Antibody Fv design against a metal/formaldehyde-sensitive transcriptional repressor

The target is a metal/formaldehyde-sensitive transcriptional repressor, or possibly one domain of it, with the sequence: MTHSEKEKQKLVNRMRRIRGQIDAIQRVLEEDGSCLAILQQATACRGALDGFIAEVVEDHIREHVIDPERRGSPQSEAAEELIEIMHSYLT

The binder is an antibody Fv that starts as: VH: EVQLVQSGAEVKKPGESLNISCKASGYDFEDVFIAWVRQLPGKGLEWMGIIFAEFGVPRYSPSFQGQVTISADKSISTAYLQWRSLKASDSAVYYCARLDLRNPEENLWGRGTLVTVSS VL: QSVLTQPPSVSGAPGQRVTISCAGSSSNIGATKYVYWYQQLPGTAPKLLIYGNNQRPSGVPDRFSGSKSGTSASLAITGLQAEDEADYYCQSLDRGPPPTLVFGTGTKVTVL

Folding the sequences together gives this model.
Amino acid sequence: MTHSEKEKQKLVNRMRRIRGQIDAIQRVLEEDGSCLAILQQATACRGALDGFIAEVVEDHIREHVIDPERRGSPQSEAAEELIEIMHSYLT
Amino acid sequence: EVQLVQSGAEVKKPGESLNISCKASGYDFEDVFIAWVRQLPGKGLEWMGIIFAEFGVPRYSPSFQGQVTISADKSISTAYLQWRSLKASDSAVYYCARLDLRNPEENLWGRGTLVTVSS
Amino acid sequence: QSVLTQPPSVSGAPGQRVTISCAGSSSNIGATKYVYWYQQLPGTAPKLLIYGNNQRPSGVPDRFSGSKSGTSASLAITGLQAEDEADYYCQSLDRGPPPTLVFGTGTKVTVL
């Protein structure tokens, strides 16, 4: 499995986990679960999806923008700072 | 040749909605973030949020989360800052800035959009 | 609301040296590699003056210099000229949590 294929597999696995969270919400709805339980699970699922989106953006920037031969430069560190904001900041 | 063109000054009343724009001329929406910065009258600069413009993915300063919406339309190289309901305290100049991931020394700012909210 | 603290104003005569301090904390300047500086001439948008602590974009005179030490940064202007009369802002990443971009409070430079 190439490095690019490894990163793709991580994203697919993350999406499978999110799908499982959606299925769990559906089951709570079908079993007439409380509004609080539904909202708690839905907000967690939204957070997981936001994390997935941040990871996709990070992978794009690292693959297409950051020059690995310029790691540690002011240019590379500026990009890393913005990635940090994108990745750690969940709505 | 590369510049950010912001929409014109706005005079609004409290409770009205507003959408101001920041259009890139040239080929600068790839691999850039667009930042929105507020400057209250006579005050300093405040970061409101950023958007990875190519994908339209925003992130907000905690102080502005839920107060505004940042979006982008890659097809016309335009970013937006939107309010559902303006307050008098939103009267300010709003700047967009291009944060270039490859060349941070070439970051550019728009000229600003003056927003006046008065009853 | 995390901010970087700058003196409200500094002044100097033409040809003199002025410095602008930028006091941060362990979560921002103390935790990040690079500080940026912006110049805002009267009635204009800010422009990038210093990036990477001490790097000057093309077109910025070498009389502008920056430094960073510990939780603080400093901008120096040597050979002060009338056109340097402006507001100056430092800027850093703050790792929070959550991570944000933060500006300094701003410093007005007056040329006497």
């Amino acid at each position: 499995m190439t490095h690019s294929e490894k990163e793709k597999q991580k994203l697919v696995n993350r999406m499978r986990r999110i799908r499982g969270q959606i299925d769990a919400i559906q089951r709570v709805l079908e079993e007439d679960g409380s509004c609080l339980a539904i909202l708690q699970q839905a907000t967690a699922c939204r957070g997981a999806l936001d994390g997935f989106i941040a990871e996709v953006v990070e992978d794009h920037i690292r693959e297409h923008v950051i020059d690995p031969e310029r790691r540690g430069s002011p240019q590379s560190e500026a990009a890393e700072e913005l990635i940090e904001i994108m990745h750690s900041y969940l709505t | 040749e590369v510049q950010l063109v912001q929409s014109g000054a706005e005079v609004k009343k409290p409770g009205e909605s507003l959408n101001i724009s920041c259009k890139a001329s040239g080929y600068d929406f790839e691999d850039v973030f667009i930042a929105w910065v507020r400057q209250l009258p006579g005050k300093g600069l405040e970061w409101m949020g950023i958007i990875f413009a190519e994908f339209g993915v925003p992130r907000y300063s905690p102080s502005f989360q839920g107060q505004v919406t940042i979006s982008a339309d890659k097809s016309i190289s335009t970013a937006y800052l939107q309010w559902r309901s303006l307050k008098a305290s939103d009267s300010a100049v709003y700047y967009c800035a291009r944060l270039d991931l490859r060349n941070p020394e070439e970051n550019l700012w728009g000229r600003g959009t003056l927003v006046t909210v008065s009853s | 609301q995390s901010v970087l603290t700058q003196p409200p104003s500094v002044s100097g005569a033409p040809g003199q040296r002025v410095t602008i301090s930028c006091a941060g904390s362990s979560s921002n300047i103390g935790a990040t590699k690079y500080v940026y500086w912006y110049q805002q001439l009267p009635g204009t948008a800010p422009k990038l003056l210093i990036y990477g602590n001490n790097q000057r974009p093309s077109g910025v005179p070498d009389r502008f210099s920056g430094s960073k030490s510990g939780t603080s940064a400093s901008l120096a202007i040597t050979g002060l000229q009338a056109e340097d009369e402006a507001d100056y802002y430092c800027q850093s990443l703050d790792r929070g949590p959550p991570p944000t971009l933060v500006f300094g409070t701003g410093t007005k430079v007056t040329v006497l």

The site is mostly helical, with hydrophobic V57, I61, V65, L82, I85 and M86 alongside acidic E77, E81 and E84. Target residues have no prefix, while binder residues take H: (heavy) or L: (light) and are numbered sequentially along each chain. All structures and binding outcomes here are computed, not measured. Each variant is made from the template, the best design so far.

The first variant combines H:F52Y, L:T32S, L:K33R and L:T100V. H:F52 in CDR-H2 lies against V57, H60 and I61, L:T32 hydrogen-bonds to E81, L:K33 pairs with E77, and L:T100 grazes I85. In silico, affinity improves, and this becomes the template. H:Y52 keeps the ring contacts and adds a hydrogen bond to H60, L:R33 pairs with E84, and L:S32 and L:V100 make little contact. The added hydroxyl may help, but no change is isolated.

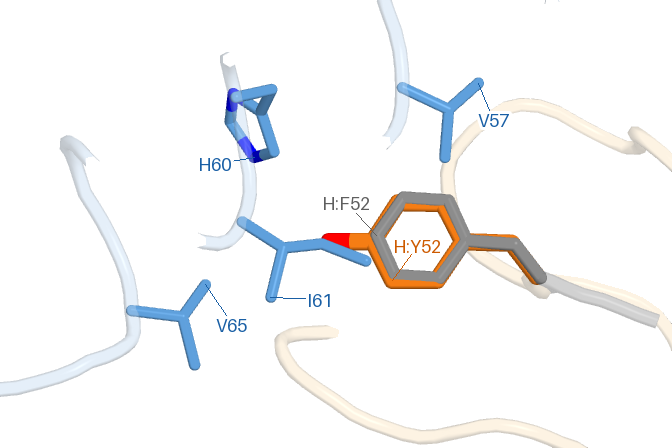
H:F52Y near V57, H60 and I61, with the old side chain gray, the new one orange and target residues blue. Dashes in these pictures mark polar contacts in a single prediction; the discussion ignores those that don't recur across predictions.

H:I50T and H:Y52Q replace an isoleucine touching I85 and the ring on V57, H60 and I61. Predicted affinity falls sharply, and no reliable pose emerges. Smaller polar side chains probably cover this hydrophobic surface poorly.

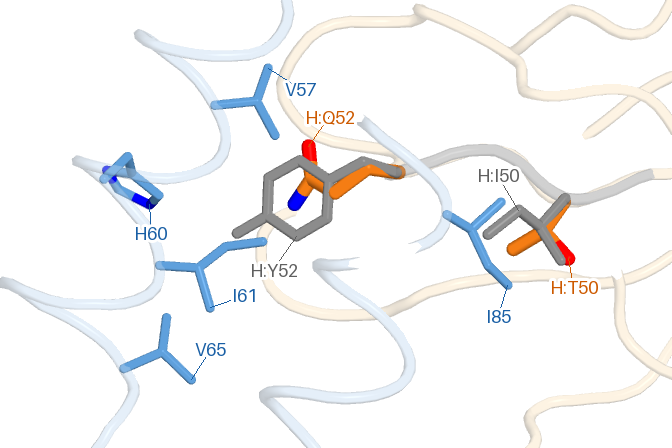
H:Y52Q and H:I50T laid onto the template's pose, near V57, H60, I61 and I85.

H:R102K and H:E106N alter CDR-H3, where the arginine hydrogen-bonds to the backbone of H64 and V65 and the glutamate has no lasting contact. With these changes, modelled affinity rises, and both are carried forward. H:K102 rests on V65, H:N106 stays free, and H:Y60 reaches T91. The contacts do not clearly explain the gain, though removing a negative charge may suit an acidic site.

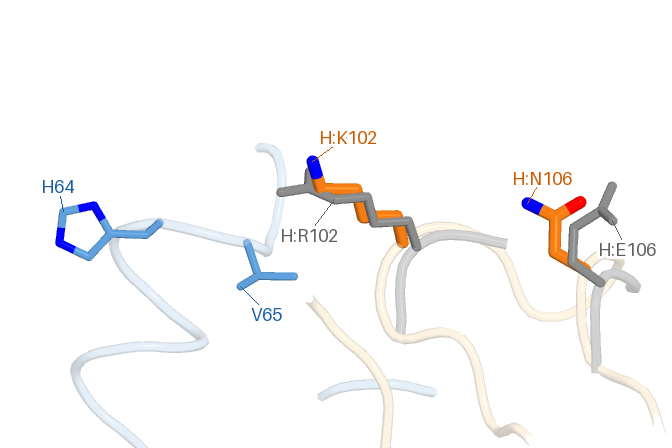
H:R102K and H:E106N, shown with H64 and V65.

H:L101K replaces a CDR-H3 leucine among I61, V65, A79 and L82, while L:R33H replaces the arginine touching E81 and paired with E84. Computed affinity is greatly decreased, with no dependable pose. Burying a charge is a likely cost, and histidine may also give up the salt bridge.

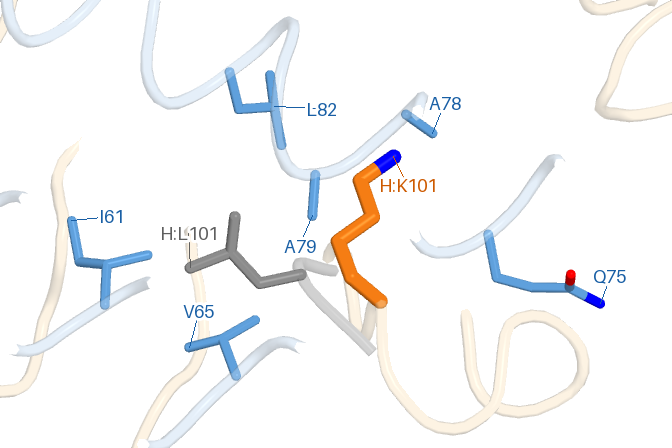
H:L101K among I61, V65, A79 and L82.

H:R59L changes a CDR-H2 arginine that lies along I85, M86 and S88 and hydrogen-bonds to the backbone of the last two. The binder is predicted to be far looser and cannot be placed with confidence. Leucine's side chain cannot donate those bonds, which probably matters.

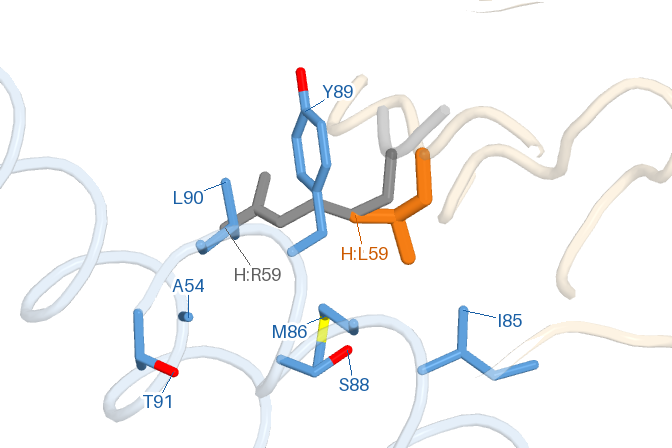
H:R59L near I85, M86 and S88.

L:Y34S shrinks a CDR-L1 residue that touches P74, E77 and E81 and bonds to E81 through its backbone. The change increases predicted affinity and joins the template. Serine keeps the backbone bond and meets A78. L:S32 gains a hydrogen bond to E81, L:R33 shifts from E84 to E77, and H:F33 reaches I83. Less bulk plausibly lets the loop settle against the helix.

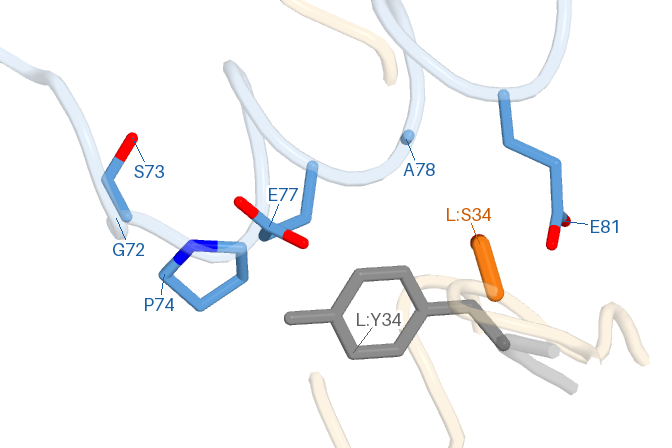
L:Y34S near P74, E77, A78 and E81.

H:F33L, H:Y52L, L:S34Y and L:V100I come together. H:F33 in CDR-H1 spans I61, L82, I83, I85 and M86, H:Y52 bonds to H60, L:S34 meets A78 and E81, and L:V100 grazes I85 and S88. In silico, affinity declines steeply, leaving no trustworthy pose. Losing two aromatic rings and restoring the bulky tyrosine could each contribute.

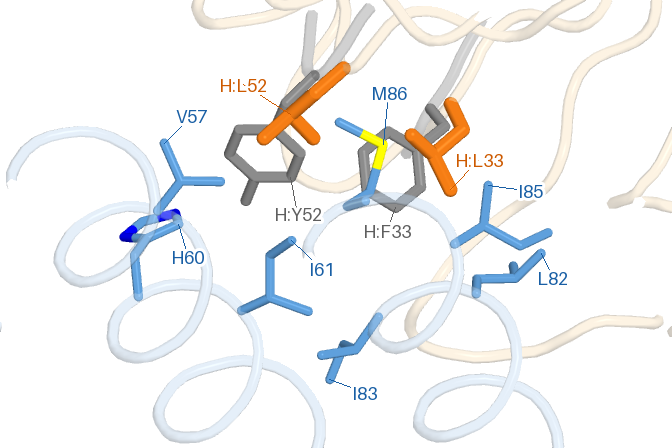
H:F33L and H:Y52L near H60, I61, L82 and M86.

H:I50R modifies the CDR-H2 isoleucine resting on I85. Expected affinity falls a long way, and the pose is uncertain. A long, charged side chain probably fits this hydrophobic spot badly.

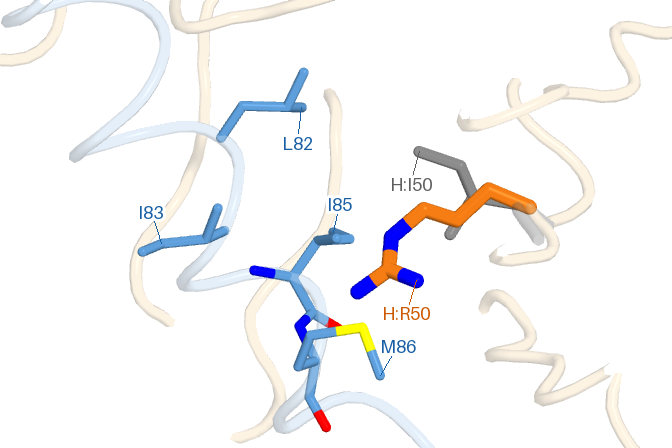
H:I50R laid onto the template's pose, near L82, I85 and M86.

H:R59H and L:V100P replace the arginine, now bonded to the backbone of D50, M86 and S88, and the valine skimming I85 and S88. With this pair, predicted affinity drops sharply. Histidine keeps only a contact with M86, proline has no stable partner, and H:Y60 loses its backbone bond to Y89. Histidine seems too short to reproduce arginine's bonds.

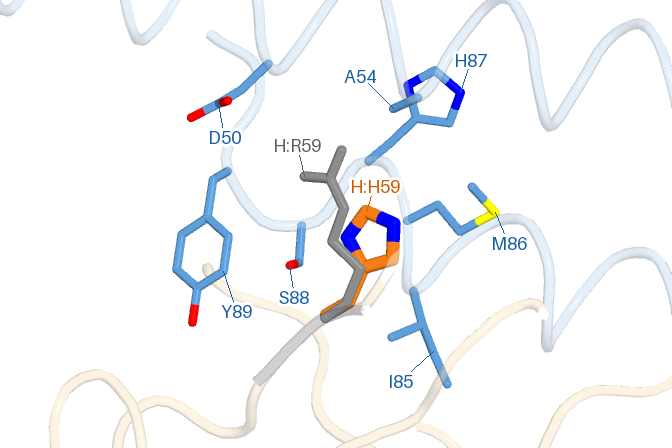
H:R59H near D50, M86 and S88.

Another variant carries H:Y52W, H:L99E, L:S34G and L:P99L. In the template, H:Y52 covers V57, H60 and I61, H:L99 touches L82, L:S34 meets A78 and E81, and L:P99 contacts E84, I85, H87 and S88. Computed affinity is much decreased, with no convincing pose. A carboxylate beside L82 is one plausible cause, as is altered loop shape.

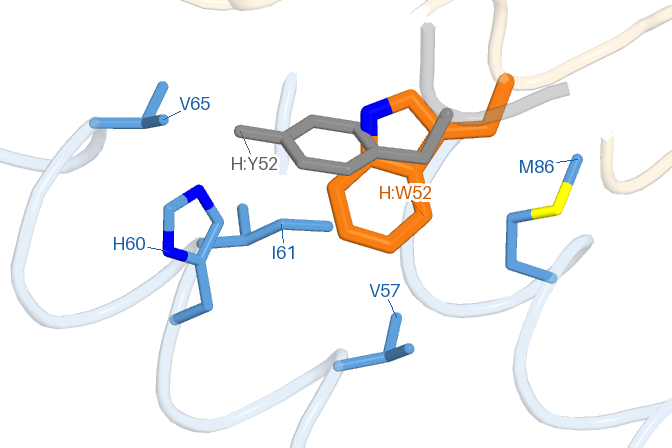
H:Y52W near V57, H60 and I61.

H:F55I and L:L93I replace a CDR-H2 ring on H60 and a CDR-L3 leucine on E81 and E84. Binding is modelled as far looser. H:I55 touches V57 instead, L:I93 trades E84 for I85, and H:F33 loses I83 and I85. Branching close to the backbone may disturb the fit.

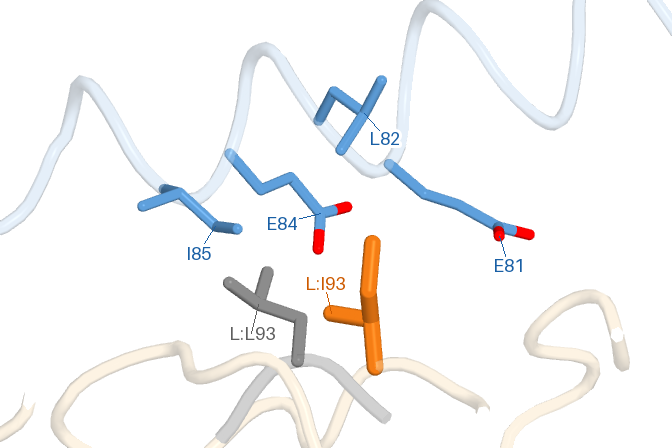
L:L93I near E81, E84 and I85.

H:K102T replaces the lysine that touches V65 and bonds to R70 through its backbone. The change leaves predicted affinity about the same, and the template keeps lysine. Threonine only brushes V65, R70 and Q75, suggesting that a long, positive side chain is dispensable here.

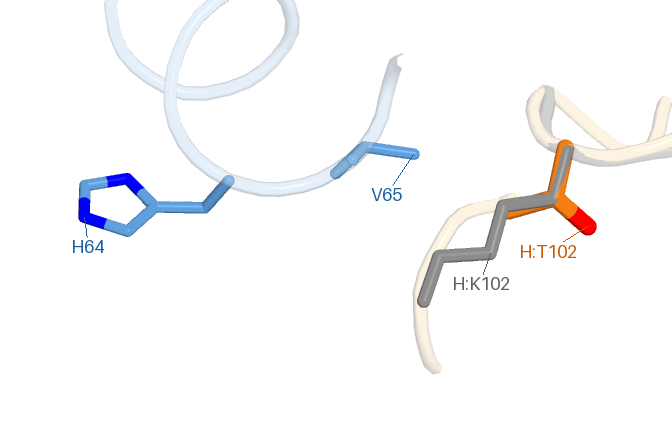
H:K102T beside H64 and V65.

H:D31I and H:P58Y alter a CDR-H1 aspartate on V65 and a CDR-H2 proline just reaching Y89 and L90. In silico, affinity declines greatly. Isoleucine only skims H64 and V65, and tyrosine finds no steady partner. H:Y52 loses its bond to H60 and H:F33 loses I83 and I85, so the harm may be indirect.

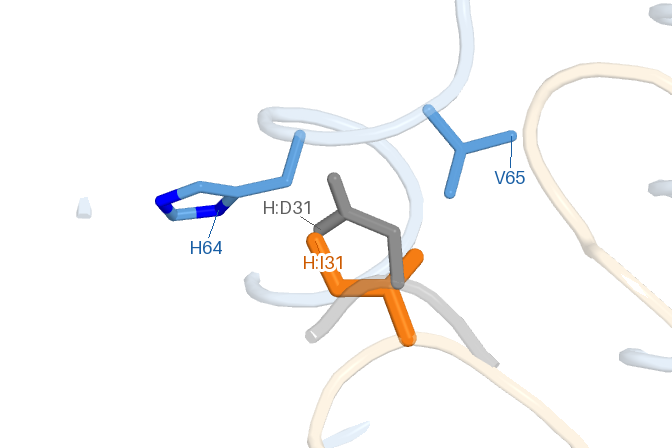
H:D31I beside H64 and V65.

H:L101Y modifies the CDR-H3 leucine that sits against I61, A79 and L82. Expected affinity falls by a wide margin. Tyrosine keeps I61 and A79 but exchanges L82 for V65, while H:D31 leaves V65 and H:F33 leaves I83 and I85. Like lysine, it may be too long and too polar for this pocket.

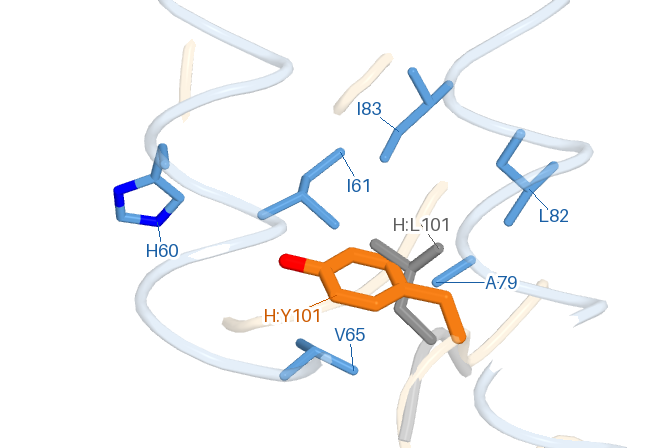
H:L101Y among I61, V65, A79 and L82.

H:D31I, again at the V65 contact, is paired with L:A31Y, where a CDR-L1 alanine grazes E81. With these changes, predicted affinity falls steeply. Isoleucine now lies against H64 and V65, but tyrosine makes no lasting contact, H:F33 loses the same two partners, and H:R59 releases D50. Both variants containing H:D31I fare badly, which casts suspicion on it without isolating it.

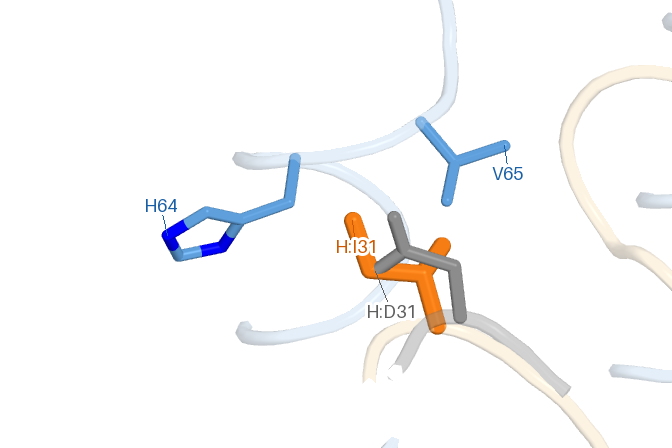
H:D31I, shown with H64 and V65.

H:I50L and H:E105F replace the isoleucine on I85 and a CDR-H3 glutamate with no regular partner on the target. Computed affinity is greatly decreased. Leucine still touches I85 and phenylalanine stays free, but H:F33 again loses I83 and I85, and H:Y60 loses its backbone bond to Y89. The changed residues' own contacts do not explain the drop.

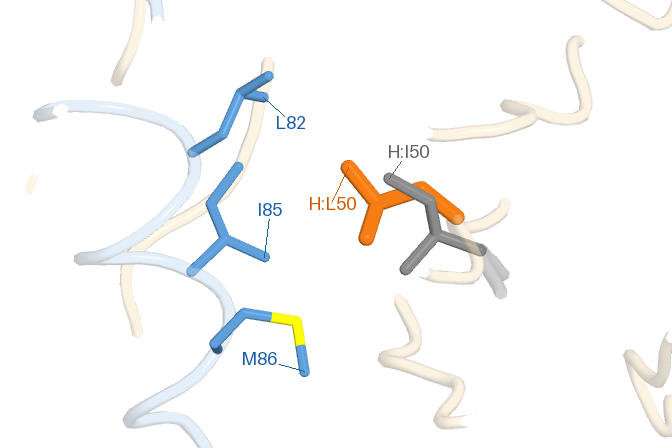
H:I50L near L82, I85 and M86.

L:R33F replaces the CDR-L1 arginine that forms a salt bridge with E77 and bonds to E81 through its backbone. The binder is predicted to be looser. Phenylalanine touches E81 but makes neither bond, suggesting that this acidic stretch prefers a positive side chain.

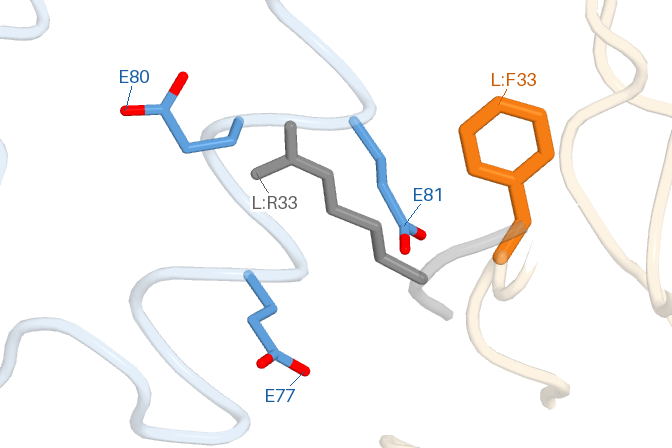
L:R33F near E77, E80 and E81.

H:F55T, H:V57A, L:Y51F and L:L93P come together. H:F55 rests on H60, H:V57 on the target's V57 and M86, and L:L93 on E81 and E84, while framework L:Y51 touches P74 and hydrogen-bonds to Q75. The changes strongly decrease modelled affinity. Threonine only grazes V57 and alanine only grazes M86, phenylalanine keeps P74 without the Q75 bond, and proline keeps just E81. Each gives up some contact, and the losses probably add up.

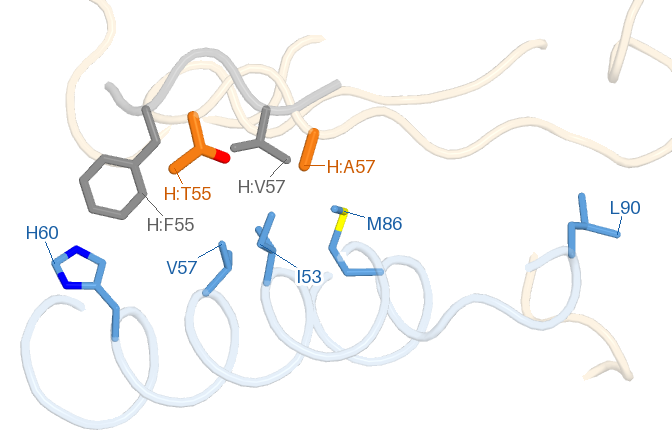
H:V57A and H:F55T near the target's V57, H60 and M86.

The best design overall carries H:F52Y, H:R102K, H:E106N, L:T32S, L:K33R, L:Y34S and L:T100V. It is predicted to bind far better than the start, with moderate confidence in the modelled interface. Its sequence is: VH: EVQLVQSGAEVKKPGESLNISCKASGYDFEDVFIAWVRQLPGKGLEWMGIIYAEFGVPRYSPSFQGQVTISADKSISTAYLQWRSLKASDSAVYYCARLDLKNPENNLWGRGTLVTVSS VL: QSVLTQPPSVSGAPGQRVTISCAGSSSNIGASRSVYWYQQLPGTAPKLLIYGNNQRPSGVPDRFSGSKSGTSASLAITGLQAEDEADYYCQSLDRGPPPVLVFGTGTKVTVL

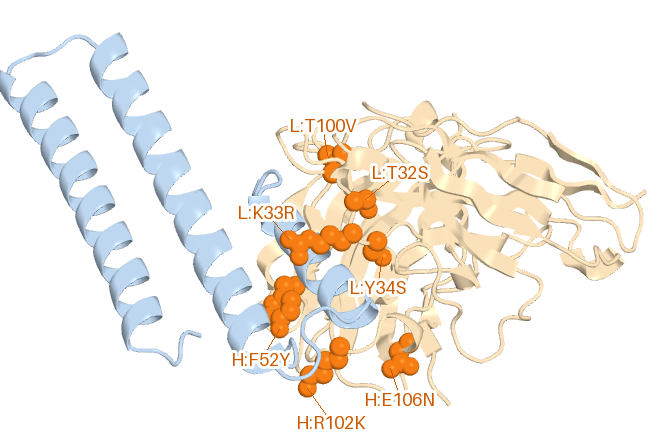
The whole final complex, with the target pale blue, the binder pale orange and side chains that differ from the start as orange spheres.

The predictions favor a closely fitted hydrophobic center, with H:F33 across I61, L82, I83, I85 and M86, H:I50 on I85, H:L99 and H:L101 on L82, and the rings of H:Y52 and H:F55 at H60. Around it, they favor arginine at H:59 to bond with the target's backbone, a positive side chain at L:33 facing the glutamates, and a small serine rather than tyrosine at L:34. H:102 accepts lysine or threonine about equally.

Single changes argue against arginine at H:50, tyrosine at H:101, and hydrophobic replacements for H:R59 or L:R33. Combined changes suggest, less firmly, avoiding charges beside L82, isoleucine at H:31, and the loss of the aromatic rings at H:33, H:52 and H:55.